# Antibody loops against DNA polymerase III subunit epsilon

The target is DNA polymerase III subunit epsilon from Deinococcus.

Target sequence: MIEIPKTFEEQAAQRMTLYADALHTHGVLPGAPLAFVGVLTTGLPGEIIELALITPGAEHVWRAQPLGPIEGGAYRRHGLTALDLASEPPFTQVYPQVLEALQSAGPVTLIAWAGRFITAAVAASLPLGTPPLTPLDLQAIVDEQDRTLNPYARYLPSLPGMGYTVKTPQIDPASALSHARALQAVTAALLERRPTRTVPPRW

Starting antibody Fv, numbered sequentially along each chain: VH: QVQLQQWGAGLLKPSETLSLTCAVYGVSINALFLYWIRQPPGKGLEWIGEITRFRSTNYNPSLKSRVTISVDTSKNQFSLKLSSVTAADTAVYYCARADLYLTLGEEELSIIWGQGTMVTVSS VL: DIQMTQSPSSLSASVGDRVTITCRASQSVNSELNWYQQKPGKAPKLLIYAASSLASGVPSRFSGSGSGTDFTLTISSLQPEDFATYYCQQTDDPPLTFGQGTKLEIK

Predicted starting complex, target first:
């Protein structure tokens, strides 16, 4: 049996269908009430220094003063120093406000690109025994679908990389809100099955 | 097209203050990092310091007491002042602009350098 | 300060050769390591960042590898325009120190 190779556009359409169907399987349907979370951290994961939450009615941004150092790699991606954050409250004071904003939004499905990373960063920023944040992990959903196409994939998908499948905004790496907005735009594009303007790889 | 052009006095006497300006064309000065780097004649590169988008600074400890990096957002320019110069400060001085973009499947670091300014500190 | 040591200080090679330049940090810099090319009278040009990521517009014959303290820049098939001085720089902890440089000359 001979198959004709797929174009970039046909591959993008295939991925869009796979990702959108996977979202539906996880209970994320068109018109569902959603919230989106993005963070900046001191490391991998380190502590949260900025958290953005988008709910149906509002966008929220909090900053937090970390207890530990900001790792060089993290600093090179967001440009924030301990001095920049010196007047901010500790994350222990921020987190109750995050939970209150989520509760005030009503029943929403909370989405993060890397939900496991977010959960770990929240846990690292708080005392043991604090209730965790457990967002739906869109990166994991996308990765699972990518493995149906290439079971030997060794790298996780990236949020900017969704631009080969759906229209995505440019992300400011120094803004948790920019990450959350990109996540929201990608999710909306998948649920609405909106086409992308795909750019061939440059390497 | 993004370009950096730099200028300032190229000949100084000991104890004077070195003052260099770097103008950014084709893009906003509000990059993640703005750098100053120098290179003594025939030698390697030395990082002088940086100023971030948030106006935080880091300076080379060997120079910290003498260095000021500042930004004039209205002119799309940033500057270096190095006080109390000696012959050891003779070098080509470079400005640089570093920004990190997250676009279409790629994390991309862009570093654009100025043309360099030779500064000579006489005896 | 993190000291960066390059090896060799200079080398001679012919067009088409495979060239390897190493850089050693005095302590771990994780993957925060850049490589630059500098030609006489010119500003440096970024080749590699984050140890292994190729900068935009840089030919694929350039590659970087390593993490922690030991890093390598490789040119797989040397071209006439590749004769230059190469610098590594750590970007993990200020001051963002450079290696002393490696001069690559025509054999």
């Amino acid at each position: 049996m001979i198959e004709i190779p797929k174009t970039f556009e046909e591959q993008a359409a295939q991925r869009m269908t796979l990702y959108a169907d996977a979202l539906h399987t996880h209970g994320v349907l068109p018109g569902a009430p959603l919230a989106f979370v993005g963070v900046l951290t001191t490391g991998l994961p380190g502590e949260i220094i900025e958290l953005a939450l988008i709910t149906p009615g509002a966008e929220h941004v909090w900053r937090a003063q970390p207890l530990g150092p900001i790792e060089g790699g993290a600093y090179r991606r967001h440009g924030l120093t301990a001095l920049d954050l010196a007047s901010e409250p500790p994350f222990t004071q921020v987190y109750p406000q995050v939970l209150e904003a989520l509760q005030s939004a009503g029943p929403v499905t909370l989405i993060a690109w890397a939900g496991r990373f977010i959960t770990a960063a929240v846990a690292a920023s708080l005392p043991l025994g604090t209730p965790p944040l457990t967002p739906l992990d869109l990166q994991a959903i996308v990765d699972e679908q990518d493995r149906t196409l290439n079971p030997y994939a060794r790298y996780l998908p990236s949020l900017p990389g969704m631009g080969y499948t759906v229209k995505t905004p440019q992300i400011d790496p120094a803004s948790a809100l920019s990450h959350a907005r990109a996540l929201q735009a990608v999710t909306a594009a998948l649920l609405e099955r909106r086409p992308t303007r795909t750019v061939p790889p440059r390497w | 097209q993004v370009q950096l052009q730099q200028w300032g006095a190229g000949l100084l006497k000991p104890s004077e203050t070195l003052s260099l300006t770097c103008a950014v064309y084709g893009v906003s000065i509000n990059a993640l990092f703005l750098y100053w780097i120098r290179q003594p004649p025939g030698k390697g590169l030395e990082w002088i310091g940086e100023i971030t988008r948030f106006r935080s600074t880091n300076y080379n400890p060997s120079l910290k007491s003498r260095v000021t990096i500042s930004v004039d957002t209205s002119k799309n320019q940033f500057s270096l002042k190095l006080s109390s110069v000696t012959a050891a400060d003779t070098a080509v001085y470079y400005c640089a602009r570093a920004d990190l973009y997250l676009t279409l499947g790629e994390e991309e670091l862009s570093i654009i350098w100025g043309q360099g300014t030779m500064v000579t500190v006489s005896s | 300060d993190i000291q960066m040591t390059q090896s060799p200080s200079s080398l001679s090679a012919s067009v088409g050769d495979r060239v390897t330049i190493t850089c050693r940090a005095s302590q771990s810099v994780n993957s925060e390591l850049n490589w630059y090319q500098q030609k006489p009278g010119k500003a440096p040009k970024l080749l590699i960042y984050a140890a292994s990521s190729l900068a935009s517009g840089v030919p694929s014959r350039f590659s970087g590898s390593g993490s922690g303290t030991d890093f390598t820049l490789t040119i797989s098939s040397l071209q006439p325009e590749d004769f230059a001085t190469y610098y590594c720089q750590q970007t993990d902890d200020p001051p963002l120190t450079f290696g002393q440089g490696t001069k690559l000359e025509i054999k």

All structures and effects on binding described here are computed, not measured.

## CDR-H2 and neighbouring loops

The first design combines H:Y35I and H:R53H in the heavy chain with L:T91S and L:L96V in the light chain. In the template, initially the starting Fv, H:R53 forms a salt bridge with D172 (unprefixed residues are the target's). H:Y35 and L:T91 hydrogen-bond to R76, which L:L96 also touches. The predicted effect is strongly negative, and no reliable pose emerges. Losing a charge pair while trimming the surroundings of R76 could explain this, but the substitutions cannot be judged separately.

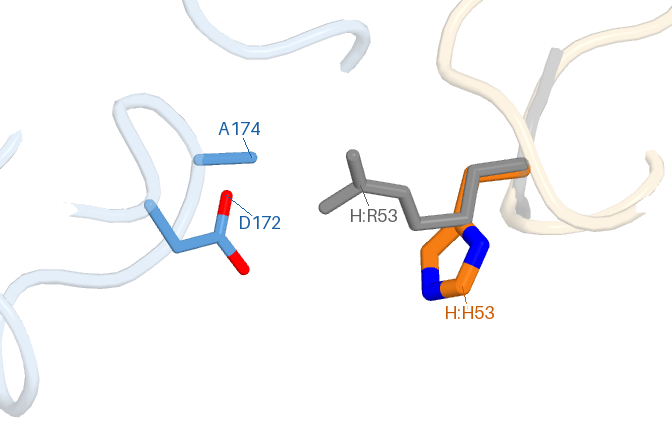
H:R53H overlaid on the template's pose near target D172 and A174, with the old side chain gray, the new one orange and the target blue. The close-ups each come from a single predicted structure, whose polar contacts are dashed; the text follows the consensus of the predictions, so the two can differ.

H:S56T adds a methyl group to a CDR-H2 serine that hydrogen-bonds to D84. This design underperforms badly in silico, and its placement is uncertain. Threonine keeps the hydroxyl, so its branch may crowd the site or turn that hydroxyl away.

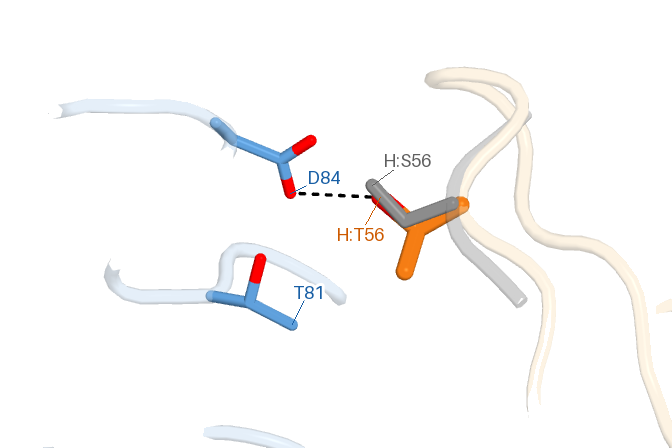
H:S56T with target T81 and D84.

Next, H:E50S joins H:L100F, H:T103L and H:L104W in CDR-H3. H:E50 hydrogen-bonds to Y75 and pairs with R76, while H:L100 rests on R77 and P173, H:T103 on Q170, and H:L104 on G163. The set is predicted to weaken binding sharply and yields no dependable complex. The missing carboxylate and the added loop bulk are both plausible causes.

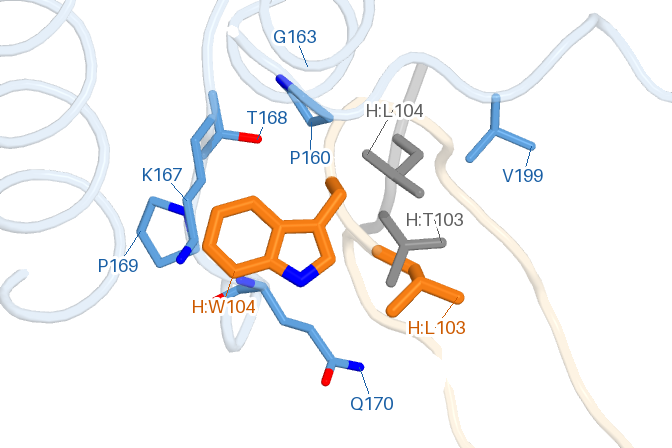
H:L104W and H:T103L on the template's pose, with target residues including G163 and Q170.

H:T52N replaces a CDR-H2 threonine lying against Y75. The predicted effect is negative. The asparagine hydrogen-bonds to Y75 and the G79 backbone, while H:Y35 loses its bond to R76. New hydrogen bonds must repay the cost of shedding water, and these may be worth less than threonine's snug fit against the ring.

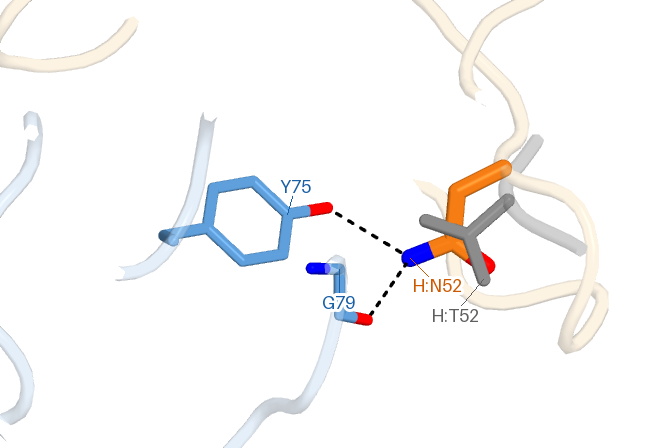
H:T52N with target Y75 and G79.

## Around target R77 and H78

H:E107Q neutralizes the CDR-H3 glutamate that forms a salt bridge with R77. The design underperforms in silico. Glutamine only grazes R77, and the salt bridge from L:E32 to the same arginine disappears too. H:T103 leaves Q170, though H:F54 gains A174. Since glutamine preserves the shape, the charge is probably what holds R77 between the two chains.

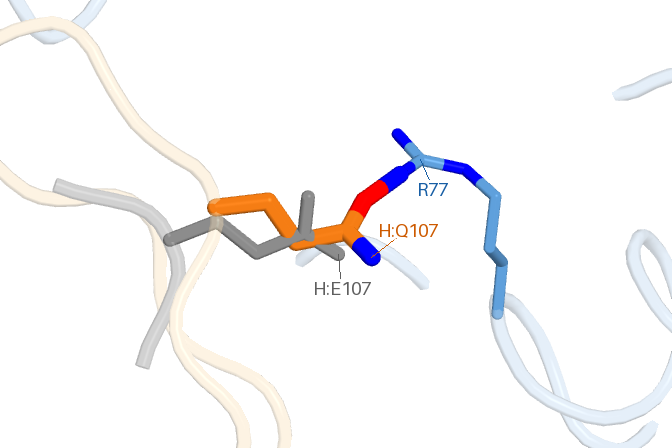
H:E107Q with target R77.

H:L32F puts a ring in place of the CDR-H1 leucine that sits against R77 and H78. The model predicts much weaker binding and cannot settle on a pose. A rigid phenyl group may be too large for this space.

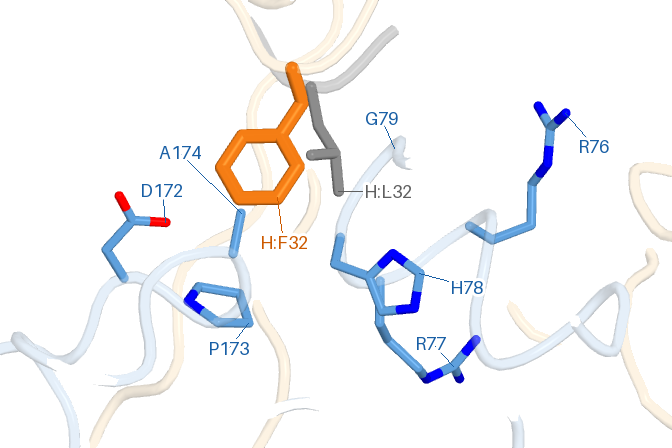
H:L32F with target R76 to G79 and D172 to A174.

H:L32A shrinks that same leucine, alongside H:T103L, H:E106M and L:L96E. H:T103 contacts Q170, H:E106 brushes Y164, and L:L96 lies against R76. Here the predicted effect is heavily negative, with no trustworthy pose. Alanine could leave a cavity, and the new glutamate could repel H:E50, which already pairs with R76, but neither idea is tested alone.

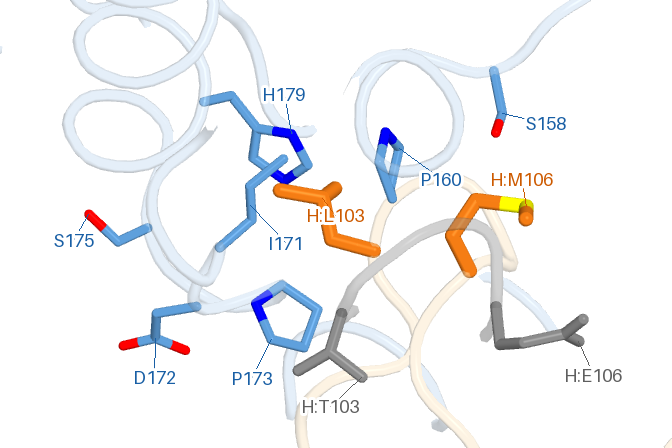
H:T103L and H:E106M on the template's pose, with target residues including P160, I171 and P173.

## The heavy chain's hydrophobic contacts

Another design carries H:F33I, H:E50D, H:F54W and H:S56K. H:F33 and H:E50 both engage Y75 and R76, H:F54 covers G79 and L80, and H:S56 bonds to D84. It falls far below the template in silico, without a credible pose. Lysine could in principle pair with D84, but removing a ring and shortening the acid beside R76 may cost more than such a pair offers.

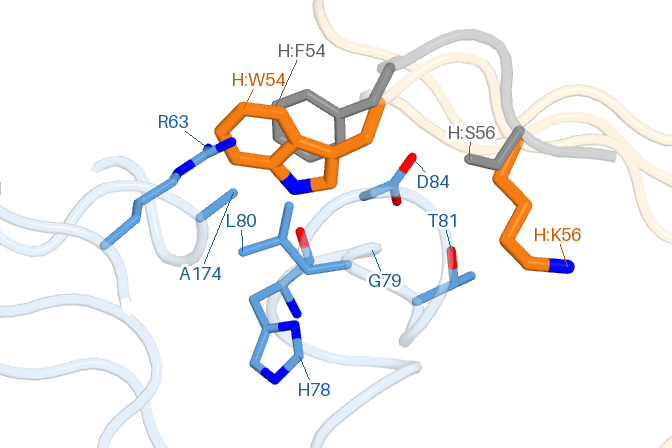
H:F54W and H:S56K on the template's pose, with target residues including G79, L80 and D84.

H:L32F returns with H:F33Y, H:L102F and H:L104K. The original H:L32 and H:F33 cover the stretch from Y75 to H78, and H:L104 touches G163. H:L102 contacts P160, I171 and P173 and makes a backbone hydrogen bond with I171. Predicted binding weakens greatly, and the pose is unresolved. H:L32F did this alone, so we learn little about its companions.

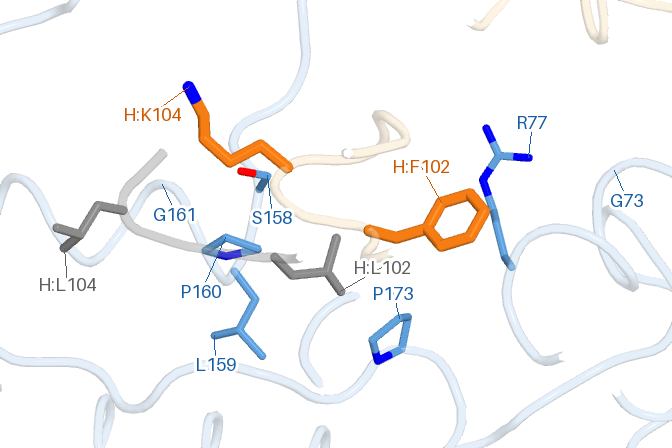
H:L102F and H:L104K on the template's pose, with target residues including P160 and P173.

H:L32V, H:R53N, H:F54I and H:L100A all install smaller side chains. The originals meet R77 and H78, D172, G79 and L80, and R77 and P173, respectively. The predicted effect is severely negative, with no convincing arrangement of the complex. Giving up hydrophobic surface and a salt bridge together is a likely reason.

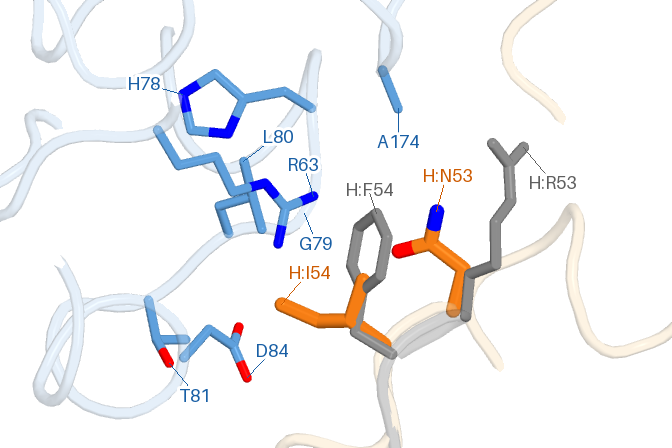
H:F54I and H:R53N on the template's pose, with target residues including G79, L80 and A174.

H:L100M changes only the leucine resting on R77 and P173. The predicted effect is neutral, so the template keeps leucine. Methionine holds both contacts, although H:T103 leaves Q170 and H:G105 loses a backbone hydrogen bond with P160. A flexible hydrophobic side chain of similar size apparently serves equally well, and those outer loop contacts seem to matter little.

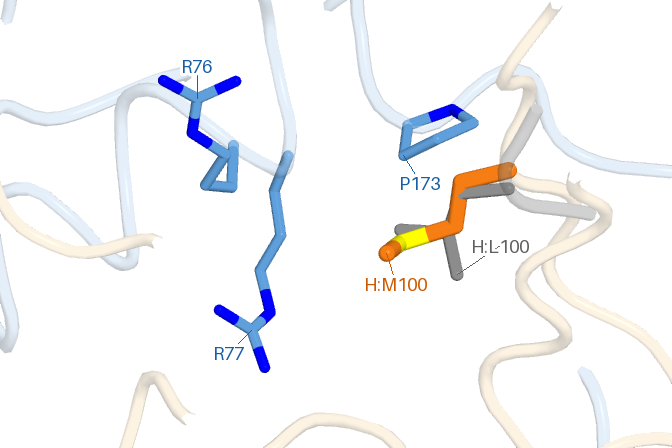
H:L100M with target R76, R77 and P173.

## CDR-H1, CDR-L3 and the edge of CDR-H3

The next design brings together H:Y35L, H:E106K, L:P94L and L:L96I. H:Y35 hydrogen-bonds to R76, L:L96 rests against it, and L:P94 just reaches it, while H:E106 skims Y164. This combination outperforms in silico and becomes the template, with every substitution carried forward.

H:K106 now lies against W203. L:I96 keeps contact with R76, L:L94 remains marginal, and H:L35 has no stable partner. The contacts of H:L102 with P160 and H:T103 with Q170 vanish, as does the backbone hydrogen bond from L:T91 to R76. Lysine often sits favorably against a tryptophan ring, which might contribute, but this design cannot assign the credit.

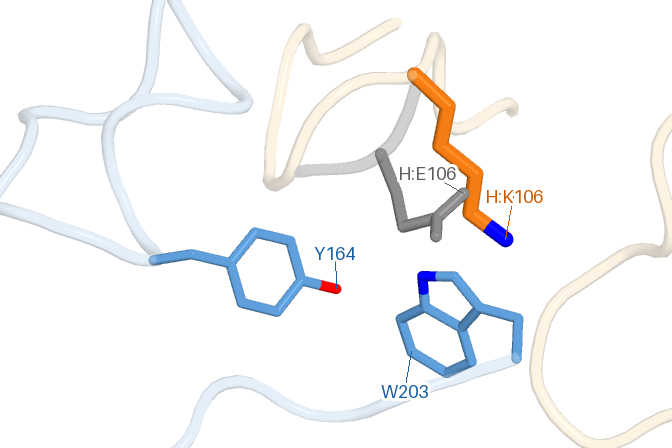
H:E106K with target Y164 and W203.

L:I96L restores the original leucine where isoleucine contacts R76. Predicted binding is essentially unchanged, and isoleucine stays. The leucine makes only glancing contact, suggesting that close packing here is optional and that L:L96I does not explain the gain by itself.

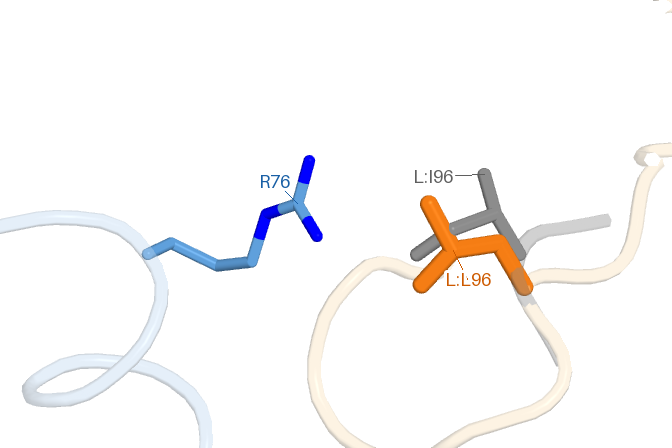
L:I96L with target R76.

H:L35Y returns tyrosine to a position where leucine has no lasting target contact. The design performs on a par with the template in silico, and leucine is retained. Both H:Y35 and the L:T91 backbone regain their hydrogen bonds to R76, and H:L104 touches Y164. These bonds evidently add little, perhaps because H:E50 already satisfies the arginine. Together, the reversions point toward H:E106K, L:P94L or a joint effect as the source of the earlier gain.

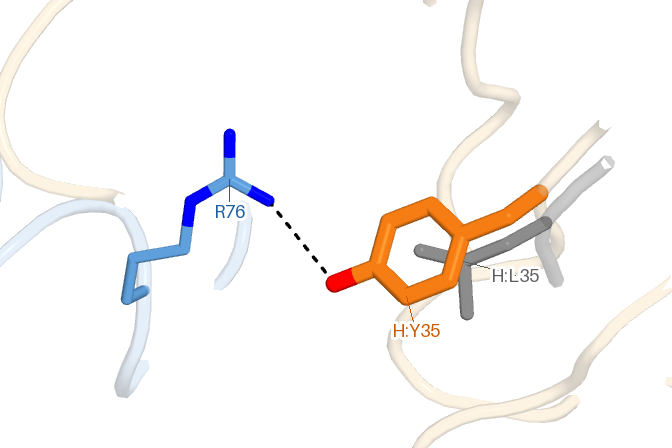
H:L35Y with target R76.

H:L34Q makes a polar residue of a CDR-H1 leucine that has no consistent contact with the target. It is predicted to strengthen binding and enters the template. Glutamine has no regular target partner either, yet H:L32 gains P173, H:F54 gains A174, and H:L104 gains W113. The effect is presumably indirect, perhaps a shift in how the loops sit, and the contacts do not reveal its mechanism.

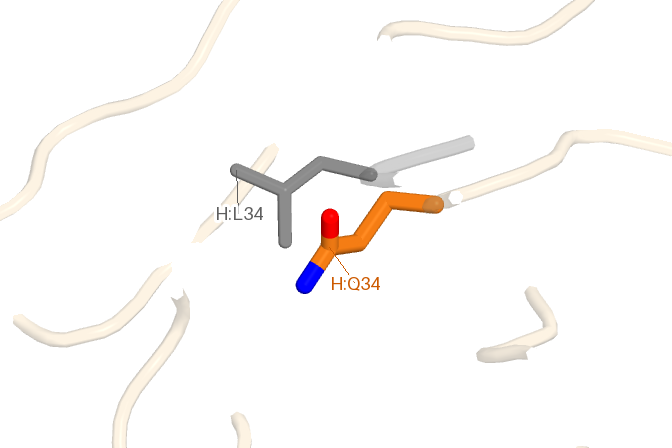
H:L34Q, with no target residue close enough to draw.

## The assembled interface

That design is the best overall, carrying H:L34Q, H:Y35L, H:E106K, L:P94L and L:L96I. It far outperforms the starting Fv in silico, and its interface is modelled with confidence.

Final sequence: VH: QVQLQQWGAGLLKPSETLSLTCAVYGVSINALFQLWIRQPPGKGLEWIGEITRFRSTNYNPSLKSRVTISVDTSKNQFSLKLSSVTAADTAVYYCARADLYLTLGKEELSIIWGQGTMVTVSS VL: DIQMTQSPSSLSASVGDRVTITCRASQSVNSELNWYQQKPGKAPKLLIYAASSLASGVPSRFSGSGSGTDFTLTISSLQPEDFATYYCQQTDDLPITFGQGTKLEIK

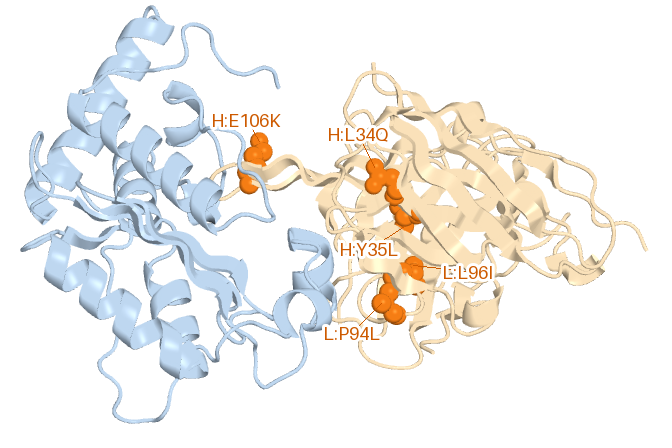
The final complex, with the target pale blue, the binder pale orange and side chains that differ from the start as orange spheres.

The predictions favor a binder built around the target's Y75 to L80 segment, with acids facing its arginines: H:E50 for R76, and H:E107 and L:E32 for R77. H:F33 supplies an aromatic ring against Y75 and R76, while H:T52 packs against Y75 and H:N58 hydrogen-bonds to it. Nearby, H:F54 covers G79, L80 and A174, the small H:S56 bonds to D84, and the positive H:R53 pairs with D172.

Medium-sized hydrophobic side chains suit the neighbouring surface. H:L32 meets H78 and P173, and leucine or methionine at H:100 meets R77 and P173. H:L102 holds I171 and P173, backed by its backbone hydrogen bond, and H:L104 settles against W113, I171, A182 and V186. Several of these residues were never varied alone, so their roles rest mainly on the modelled contacts.

The predictions argue against phenylalanine at H:32, threonine at H:56, asparagine at H:52, neutralizing H:E107, and changing several central contacts at once. They tolerate either tested residue at H:35 and L:96. They favor keeping the central contacts while adjusting their surroundings, with glutamine at H:34 and, less certainly, lysine at H:106 and leucine at L:94.